Mutating a minibinder against a Fructilactobacillus chorismate mutase

The target is chorismate mutase from Fructilactobacillus.

Target sequence: MTPLEQQRQRINQLDEQLIPLLEERLTVATEIATAKARQHQPIYDSRREAVVYEHIQKQAEQQQLVPYLTEIYAAIMQATKKIEEDEQEDQHA

Starting binder: QSLEEVLQEIYNAFSEAIEEPSVEIAKELRSLYKKFFELAEKEGAPEAFVKSAAKQARIYLGMVREMLKEDFGPEVLEELEESQ

All structures and effects here come from a structure prediction model, and none has been measured in a binding experiment.

1. The starting binder is our first parent, the best design so far. Its S15, on helix 1, hydrogen-bonds to the target's E54 and Q57. What does S15A do? Prediction: the mutation is computed to be unfavorable. Alanine still rests against E54 but has no hydroxyl, and the missing hydrogen bonds probably explain the loss.

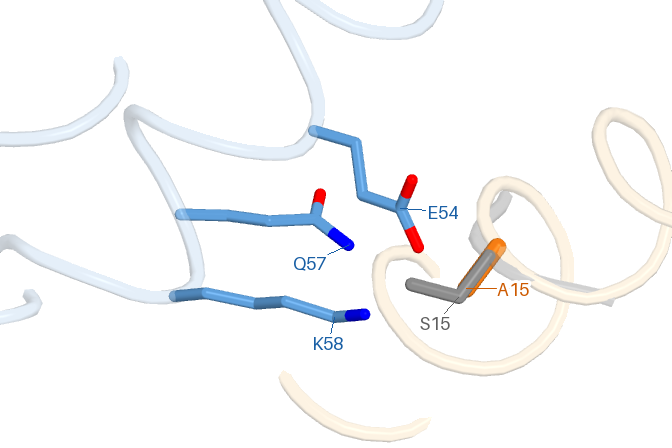
S15A near the target's E54, Q57 and K58, with the old side chain gray, the new one orange and target residues blue. Each close-up shows one of several predicted models, with close polar atoms joined by dashes; the text goes by what most predictions agree on, which may be fewer bonds.

2. Binder Y11 lies against the target's Q57, Q63 and V66. On helix 3, I59 contacts target Y53 and T70, and E70 hydrogen-bonds to target S46. How does Y11G/I59T/E70Y fare? Prediction: the modelled interaction gets weaker. Glycine only grazes Q57, threonine keeps Y53 but loses T70, and the new tyrosine finds no steady partner. Each position gives something up, so the cost cannot be assigned to one.

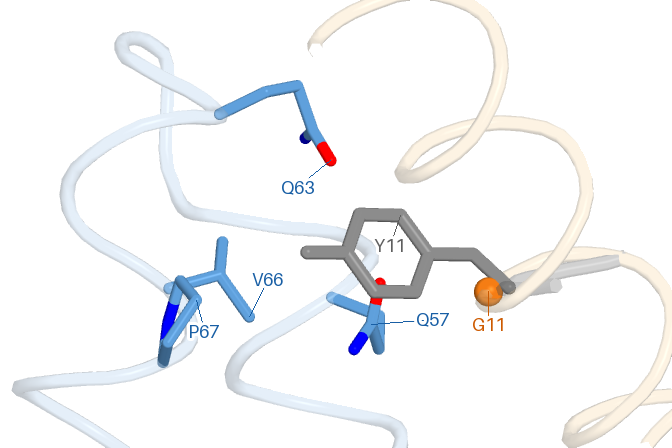
Y11G with the target's Q57, Q63, V66 and P67.

3. P21 sits in a binder loop, touching the target's R47. What happens with P21W? Prediction: the effect is negative. Tryptophan also leans on R47, and small contacts appear elsewhere, so the interface does not explain the result. The loop may depend on proline's rigidity.

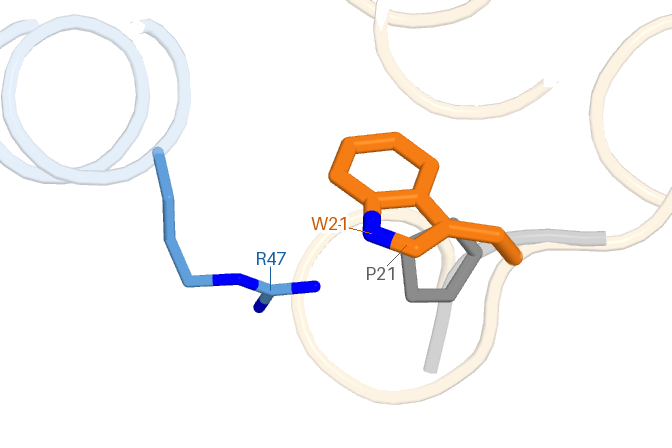
P21W beside the target's R47.

4. Binder I18 covers the target's A50, V51 and E54, while Y11 and Y60 both engage target Q57. What about Y11L/I18V/Y60L? Prediction: a large loss. Valine keeps the isoleucine's partners and adds a backbone hydrogen bond to target R47. However, L11 no longer reaches Q63 or V66, L60 turns to target Y53, and positions 11, 15 and 60 all lose their hydrogen bonds to Q57. That dismantled polar network is a plausible cause.

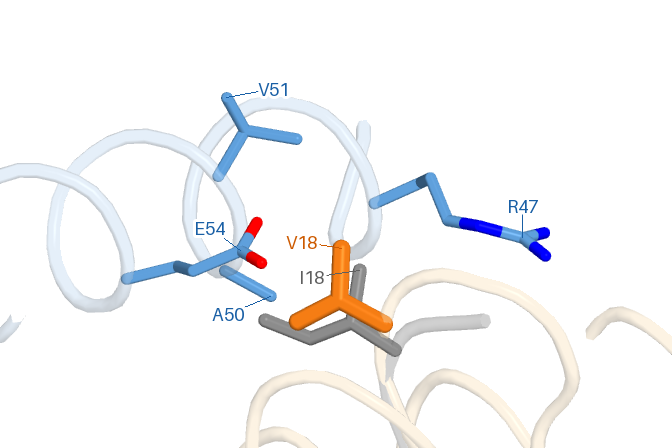
I18V with the target's R47, A50, V51 and E54.

5. The ring of binder F14 rests on the target's A50, Y53 and E54. What is the effect of F14V? Prediction: it is expected to weaken binding greatly. Valine reaches none of those residues and merely brushes target Q57. This patch seems to need a large hydrophobic side chain, and a short, branched one probably leaves a gap.

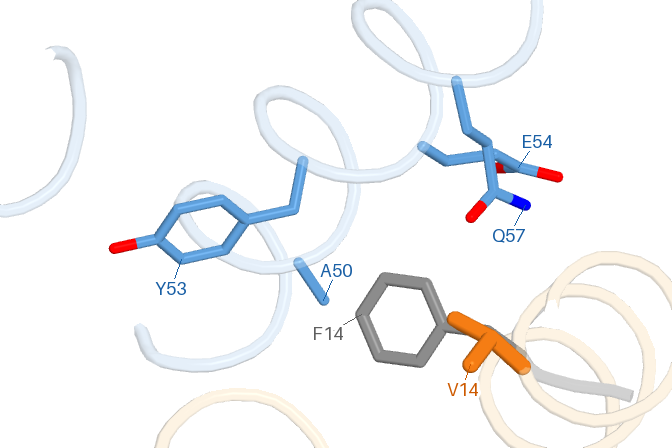
F14V with the target's A50, Y53, E54 and Q57.

6. Binder E4 and A48 skim the target's Q63 and Y68, respectively, and I18 lies over target A50, V51 and E54. Does E4L/I18Y/A48E change anything? Prediction: the net effect is about neutral, and the parent stays. L4 picks up target Q64, Y18 keeps the same partners, and E48 remains peripheral. Position 18 appears to have room for a ring, though gains and losses could be cancelling.

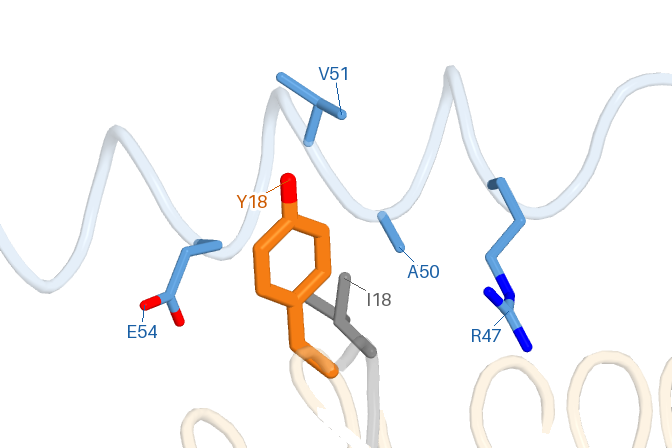
I18Y with the target's R47, A50, V51 and E54.

7. Binder S52 nestles against the target's P67 and Y68 and hydrogen-bonds to its E71. Q56 contacts target P67 and T70, while Q8 just reaches Q63. How does Q8E/S52H/Q56L compare? Prediction: it is computed to be unfavorable. Histidine loses the bond to E71, leucine retains only T70, and E8 has no stable contact. Binder Y11 also loosens its hold, suggesting that the disturbance spreads beyond the mutated sites.

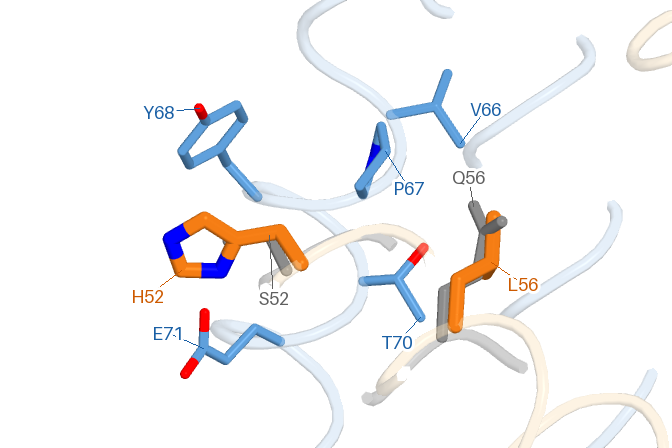
S52H and Q56L with the target's V66, P67, Y68, T70 and E71.

8. What if only S52, the binder's hydrogen-bond partner for target E71, changes, through S52R? Prediction: the modelled interaction gets weaker. Arginine forms a salt bridge with E71 and stays against P67 and Y68, but binder F49 loses its packing and backbone hydrogen bond with target Y68. A bulky residue here may crowd its neighbors, which would also fit the histidine design. A new salt bridge can cost more than it brings.

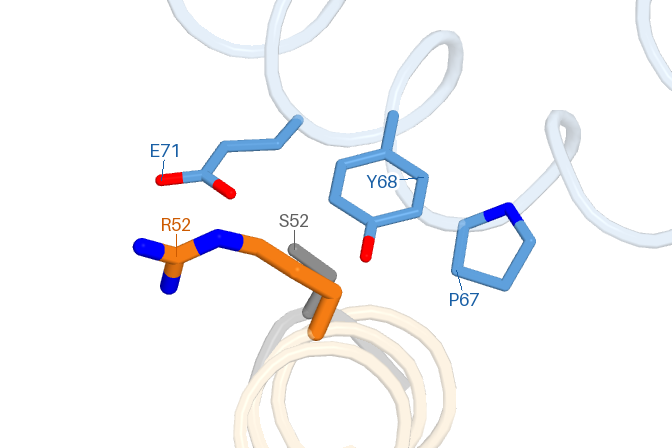
S52R with the target's P67, Y68 and E71.

9. Binder E70 hydrogen-bonds to the target's S46 but sits near its like-charged D45. Binder D71 forms a salt bridge with target R47, and A48 grazes Y68. What comes of A48V/E70V/D71E? Prediction: essentially no change, so the parent is retained. The longer acid at 71 preserves the salt bridge, and V48 stays marginal. V70 gives up hydrogen bonding but also removes the repulsion, perhaps an even trade.

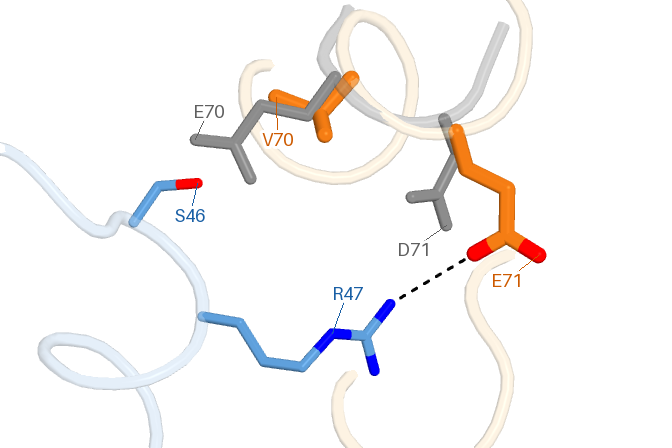
E70V and D71E with the target's S46 and R47.

10. Near the start of helix 1, binder E4 makes only glancing contact with the target's Q63. What does E4Q do? Prediction: the effect is neutral, and the mutation is not kept. Glutamine skims target Q63 and Q64 without settling on either. Charge probably matters little this far out on the rim.

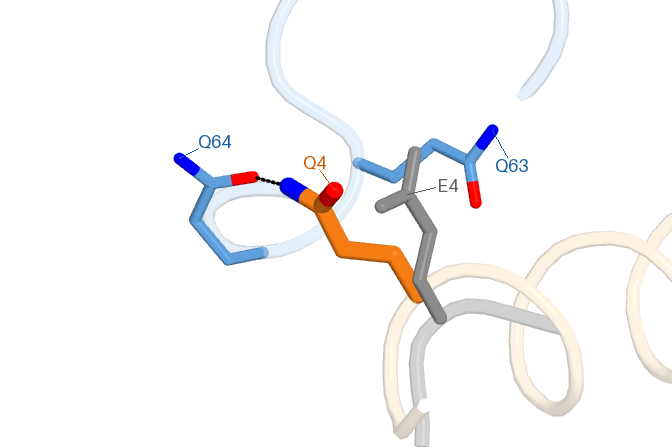
E4Q near the target's Q63 and Q64.

11. Binder P21 touches the target's R47, Q56 meets its P67 and T70, and E70 bonds to its S46. How does P21E/Q56I/E70F turn out? Prediction: a large loss. The model cannot place this binder on the target with confidence, so there are no reliable new contacts to interpret and no way to single out a mutation.

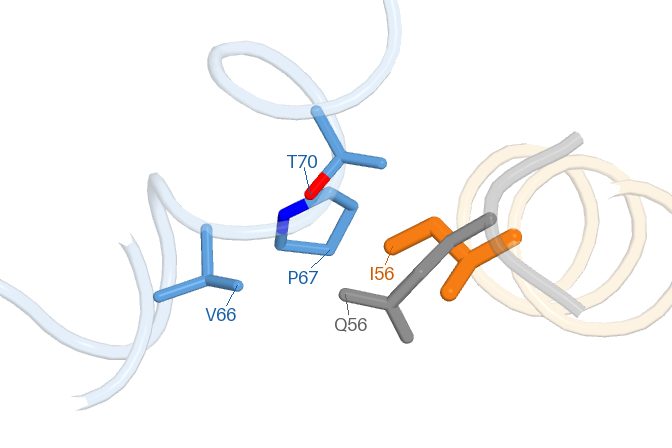
Q56I with the target's V66, P67 and T70.

12. On helix 3, binder K55 lies against the target's E71 without forming a salt bridge. What follows from K55I? Prediction: it is expected to strengthen binding, and this design becomes the parent. Isoleucine touches the same glutamate, so the contacts alone do not explain the gain. A compact hydrophobic group may cover the nonpolar stem of E71 better than a flexible lysine does.

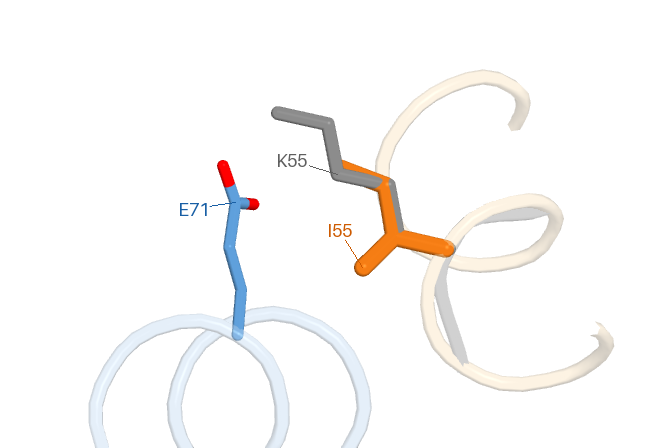
K55I beside the target's E71.

13. In the new parent, S15 hydrogen-bonds to the target's E54 and Q57, I55 rests on its E71, and E66 brushes its S46. What about S15D/I55Q/E66G? Prediction: the effect is strongly negative. Aspartate keeps a bond to Q57 and gains a salt bridge with target K58, but puts negative charge beside E54. Binder Y11 and Y60 lose their bonds to Q57, while Q55 and G66 keep the old partners. Repulsion, removal of the isoleucine and a helix-loosening glycine could all contribute.

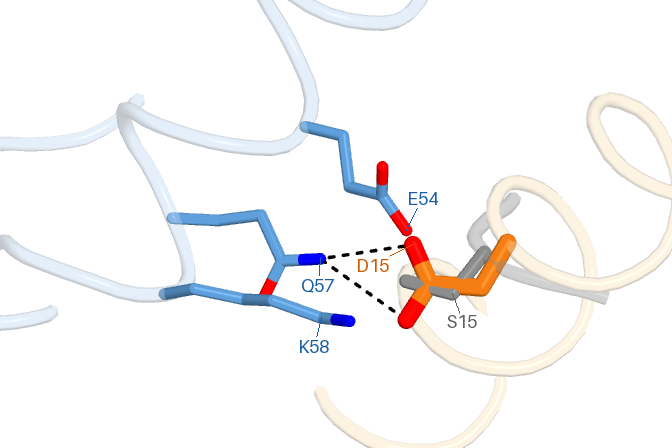
S15D with the target's E54, Q57 and K58.

14. Binder Y11 contacts the target's Q57, Q63 and V66, N12 has no steady partner, and M63 lies over target E49, A50 and Y53. What is the result of Y11H/N12K/M63L? Prediction: a gain, and all three mutations join K55I in the parent. Histidine keeps the backbone hydrogen bond to Q57 and adds a side-chain bond to Q63. Leucine extends the methionine's footprint to target S46, and K12 grazes Q57. Binder L7 now meets target P67, and binder E70 no longer sits close to target D45. The fit looks better in several places, but no mutation is isolated.

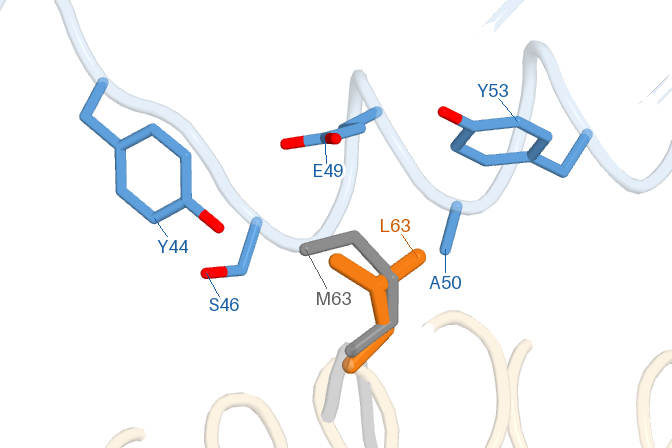
M63L with the target's Y44, S46, E49, A50 and Y53.

15. Binder S15 still hydrogen-bonds to the target's E54 and Q57. How does S15M fare? Prediction: it is computed to be unfavorable. Methionine lies along target Q57 and K58 but makes no hydrogen bonds. Together with the alanine result, this suggests that nonpolar contact, small or large, does not replace the hydroxyl.

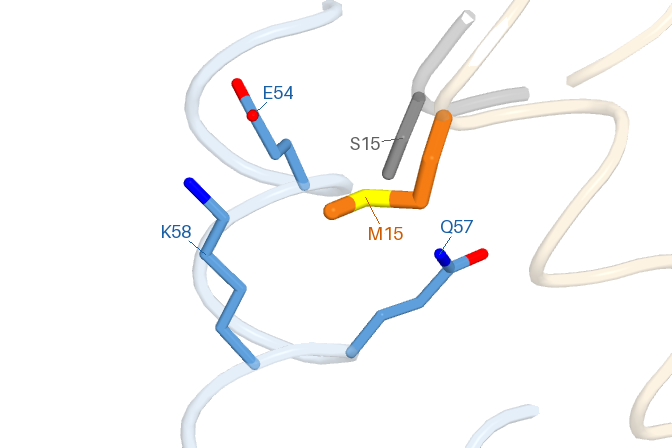
S15M with the target's E54, Q57 and K58.

16. Binder F49 sits against the target's Q64, P67 and Y68, A53 lightly touches P67, and S15 bonds to E54 and Q57. What does S15A/F49R/A53E do? Prediction: the modelled interaction gets much weaker. Arginine keeps only a faint contact with Y68, E53 presses on P67, and binder L7 loses that proline. Alanine again lacks the serine's bonds. S15A alone cost less in the earlier parent, so charging this largely hydrophobic patch probably adds to the damage.

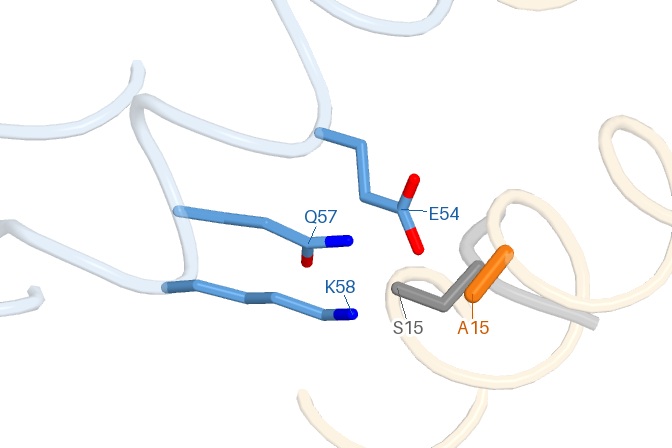
S15A with the target's E54, Q57 and K58.

17. Binder L7 rests on the target's P67. What happens with L7K? Prediction: it is expected to weaken binding sharply. Lysine leaves the proline and just reaches target Q63. One helical turn away, binder H11 loses its hydrogen bonds to Q57 and Q63 and its contact with V66. Leucine apparently both covers the proline and keeps this end of helix 1 seated.

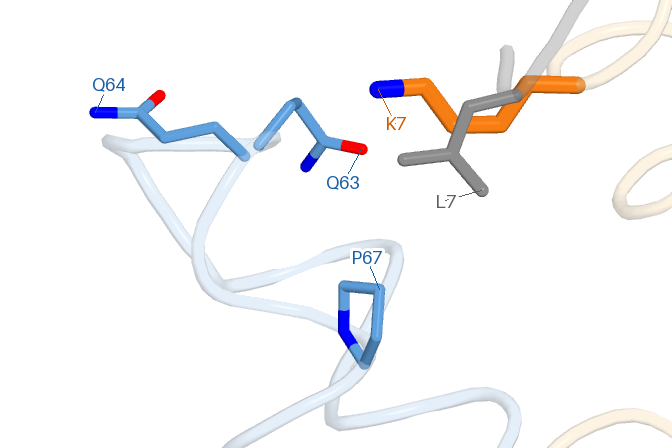
L7K with the target's Q63, Q64 and P67.

18. Binder F14 and L63 share the target's A50 and Y53, with L63 also reaching S46 and E49, while A48 skims Y68. How does F14V/A48V/L63N compare? Prediction: a large loss. Valine 14 again leaves the patch, asparagine retains only A50, and V48 stays peripheral. F14V was already very costly alone, so the separate effect of a polar residue at 63 remains uncertain.

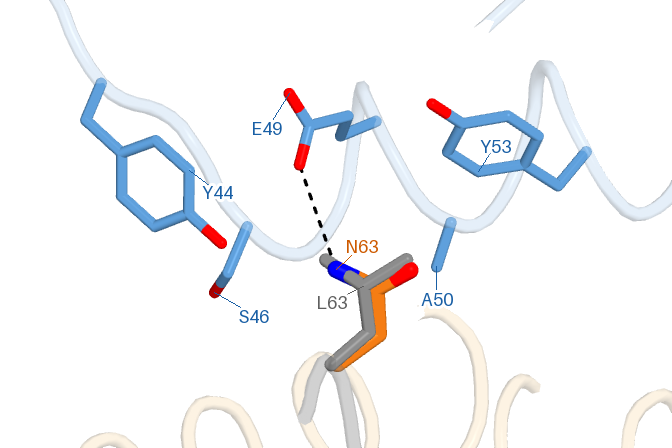
L63N with the target's Y44, S46, E49, A50 and Y53.

The best design overall is number 14, which carries Y11H/N12K/K55I/M63L. It has a confidently modelled interface and is predicted to bind far more strongly than the starting binder.

Final binder: QSLEEVLQEIHKAFSEAIEEPSVEIAKELRSLYKKFFELAEKEGAPEAFVKSAAIQARIYLGLVREMLKEDFGPEVLEELEESQ

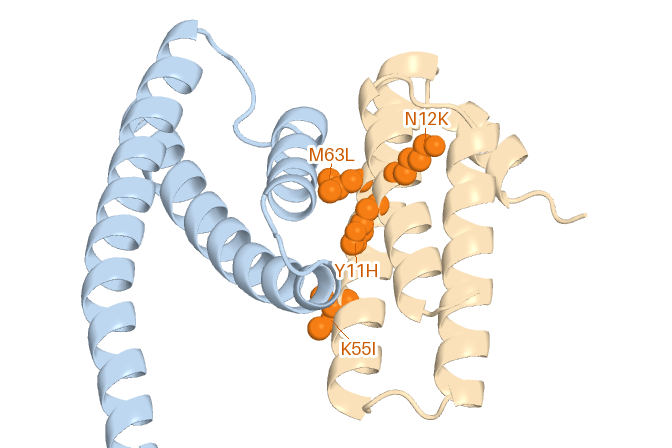
The final complex, with the target pale blue, the binder pale orange and side chains that differ from the start as orange spheres.

The predictions favor hydrophobic cover over two parts of this target. Around its A50 and Y53, that means a large ring at binder position 14, supported by nonpolar residues at 18, 59 and 63. Around its P67 and Y68, it means L7 and F49, with a small serine at 52 that reaches target E71. Isoleucine is preferred to lysine at 55.

Between those patches, the predictions favor hydrogen bonds to target Q57 from binder H11, S15 and Y60, with the serine also engaging E54 and the histidine Q63. An acid at binder position 71 pairs with target R47, while positions 4 and 48 appear tolerant.

The changes to avoid, by these predictions, are shrinking F14, removing the hydroxyl at 15, putting lysine at 7, enlarging S52 and replacing the loop's P21 with tryptophan. Charges at binder 49 and 53 and an acid facing target E54 are also suspect, though they appear only alongside other mutations.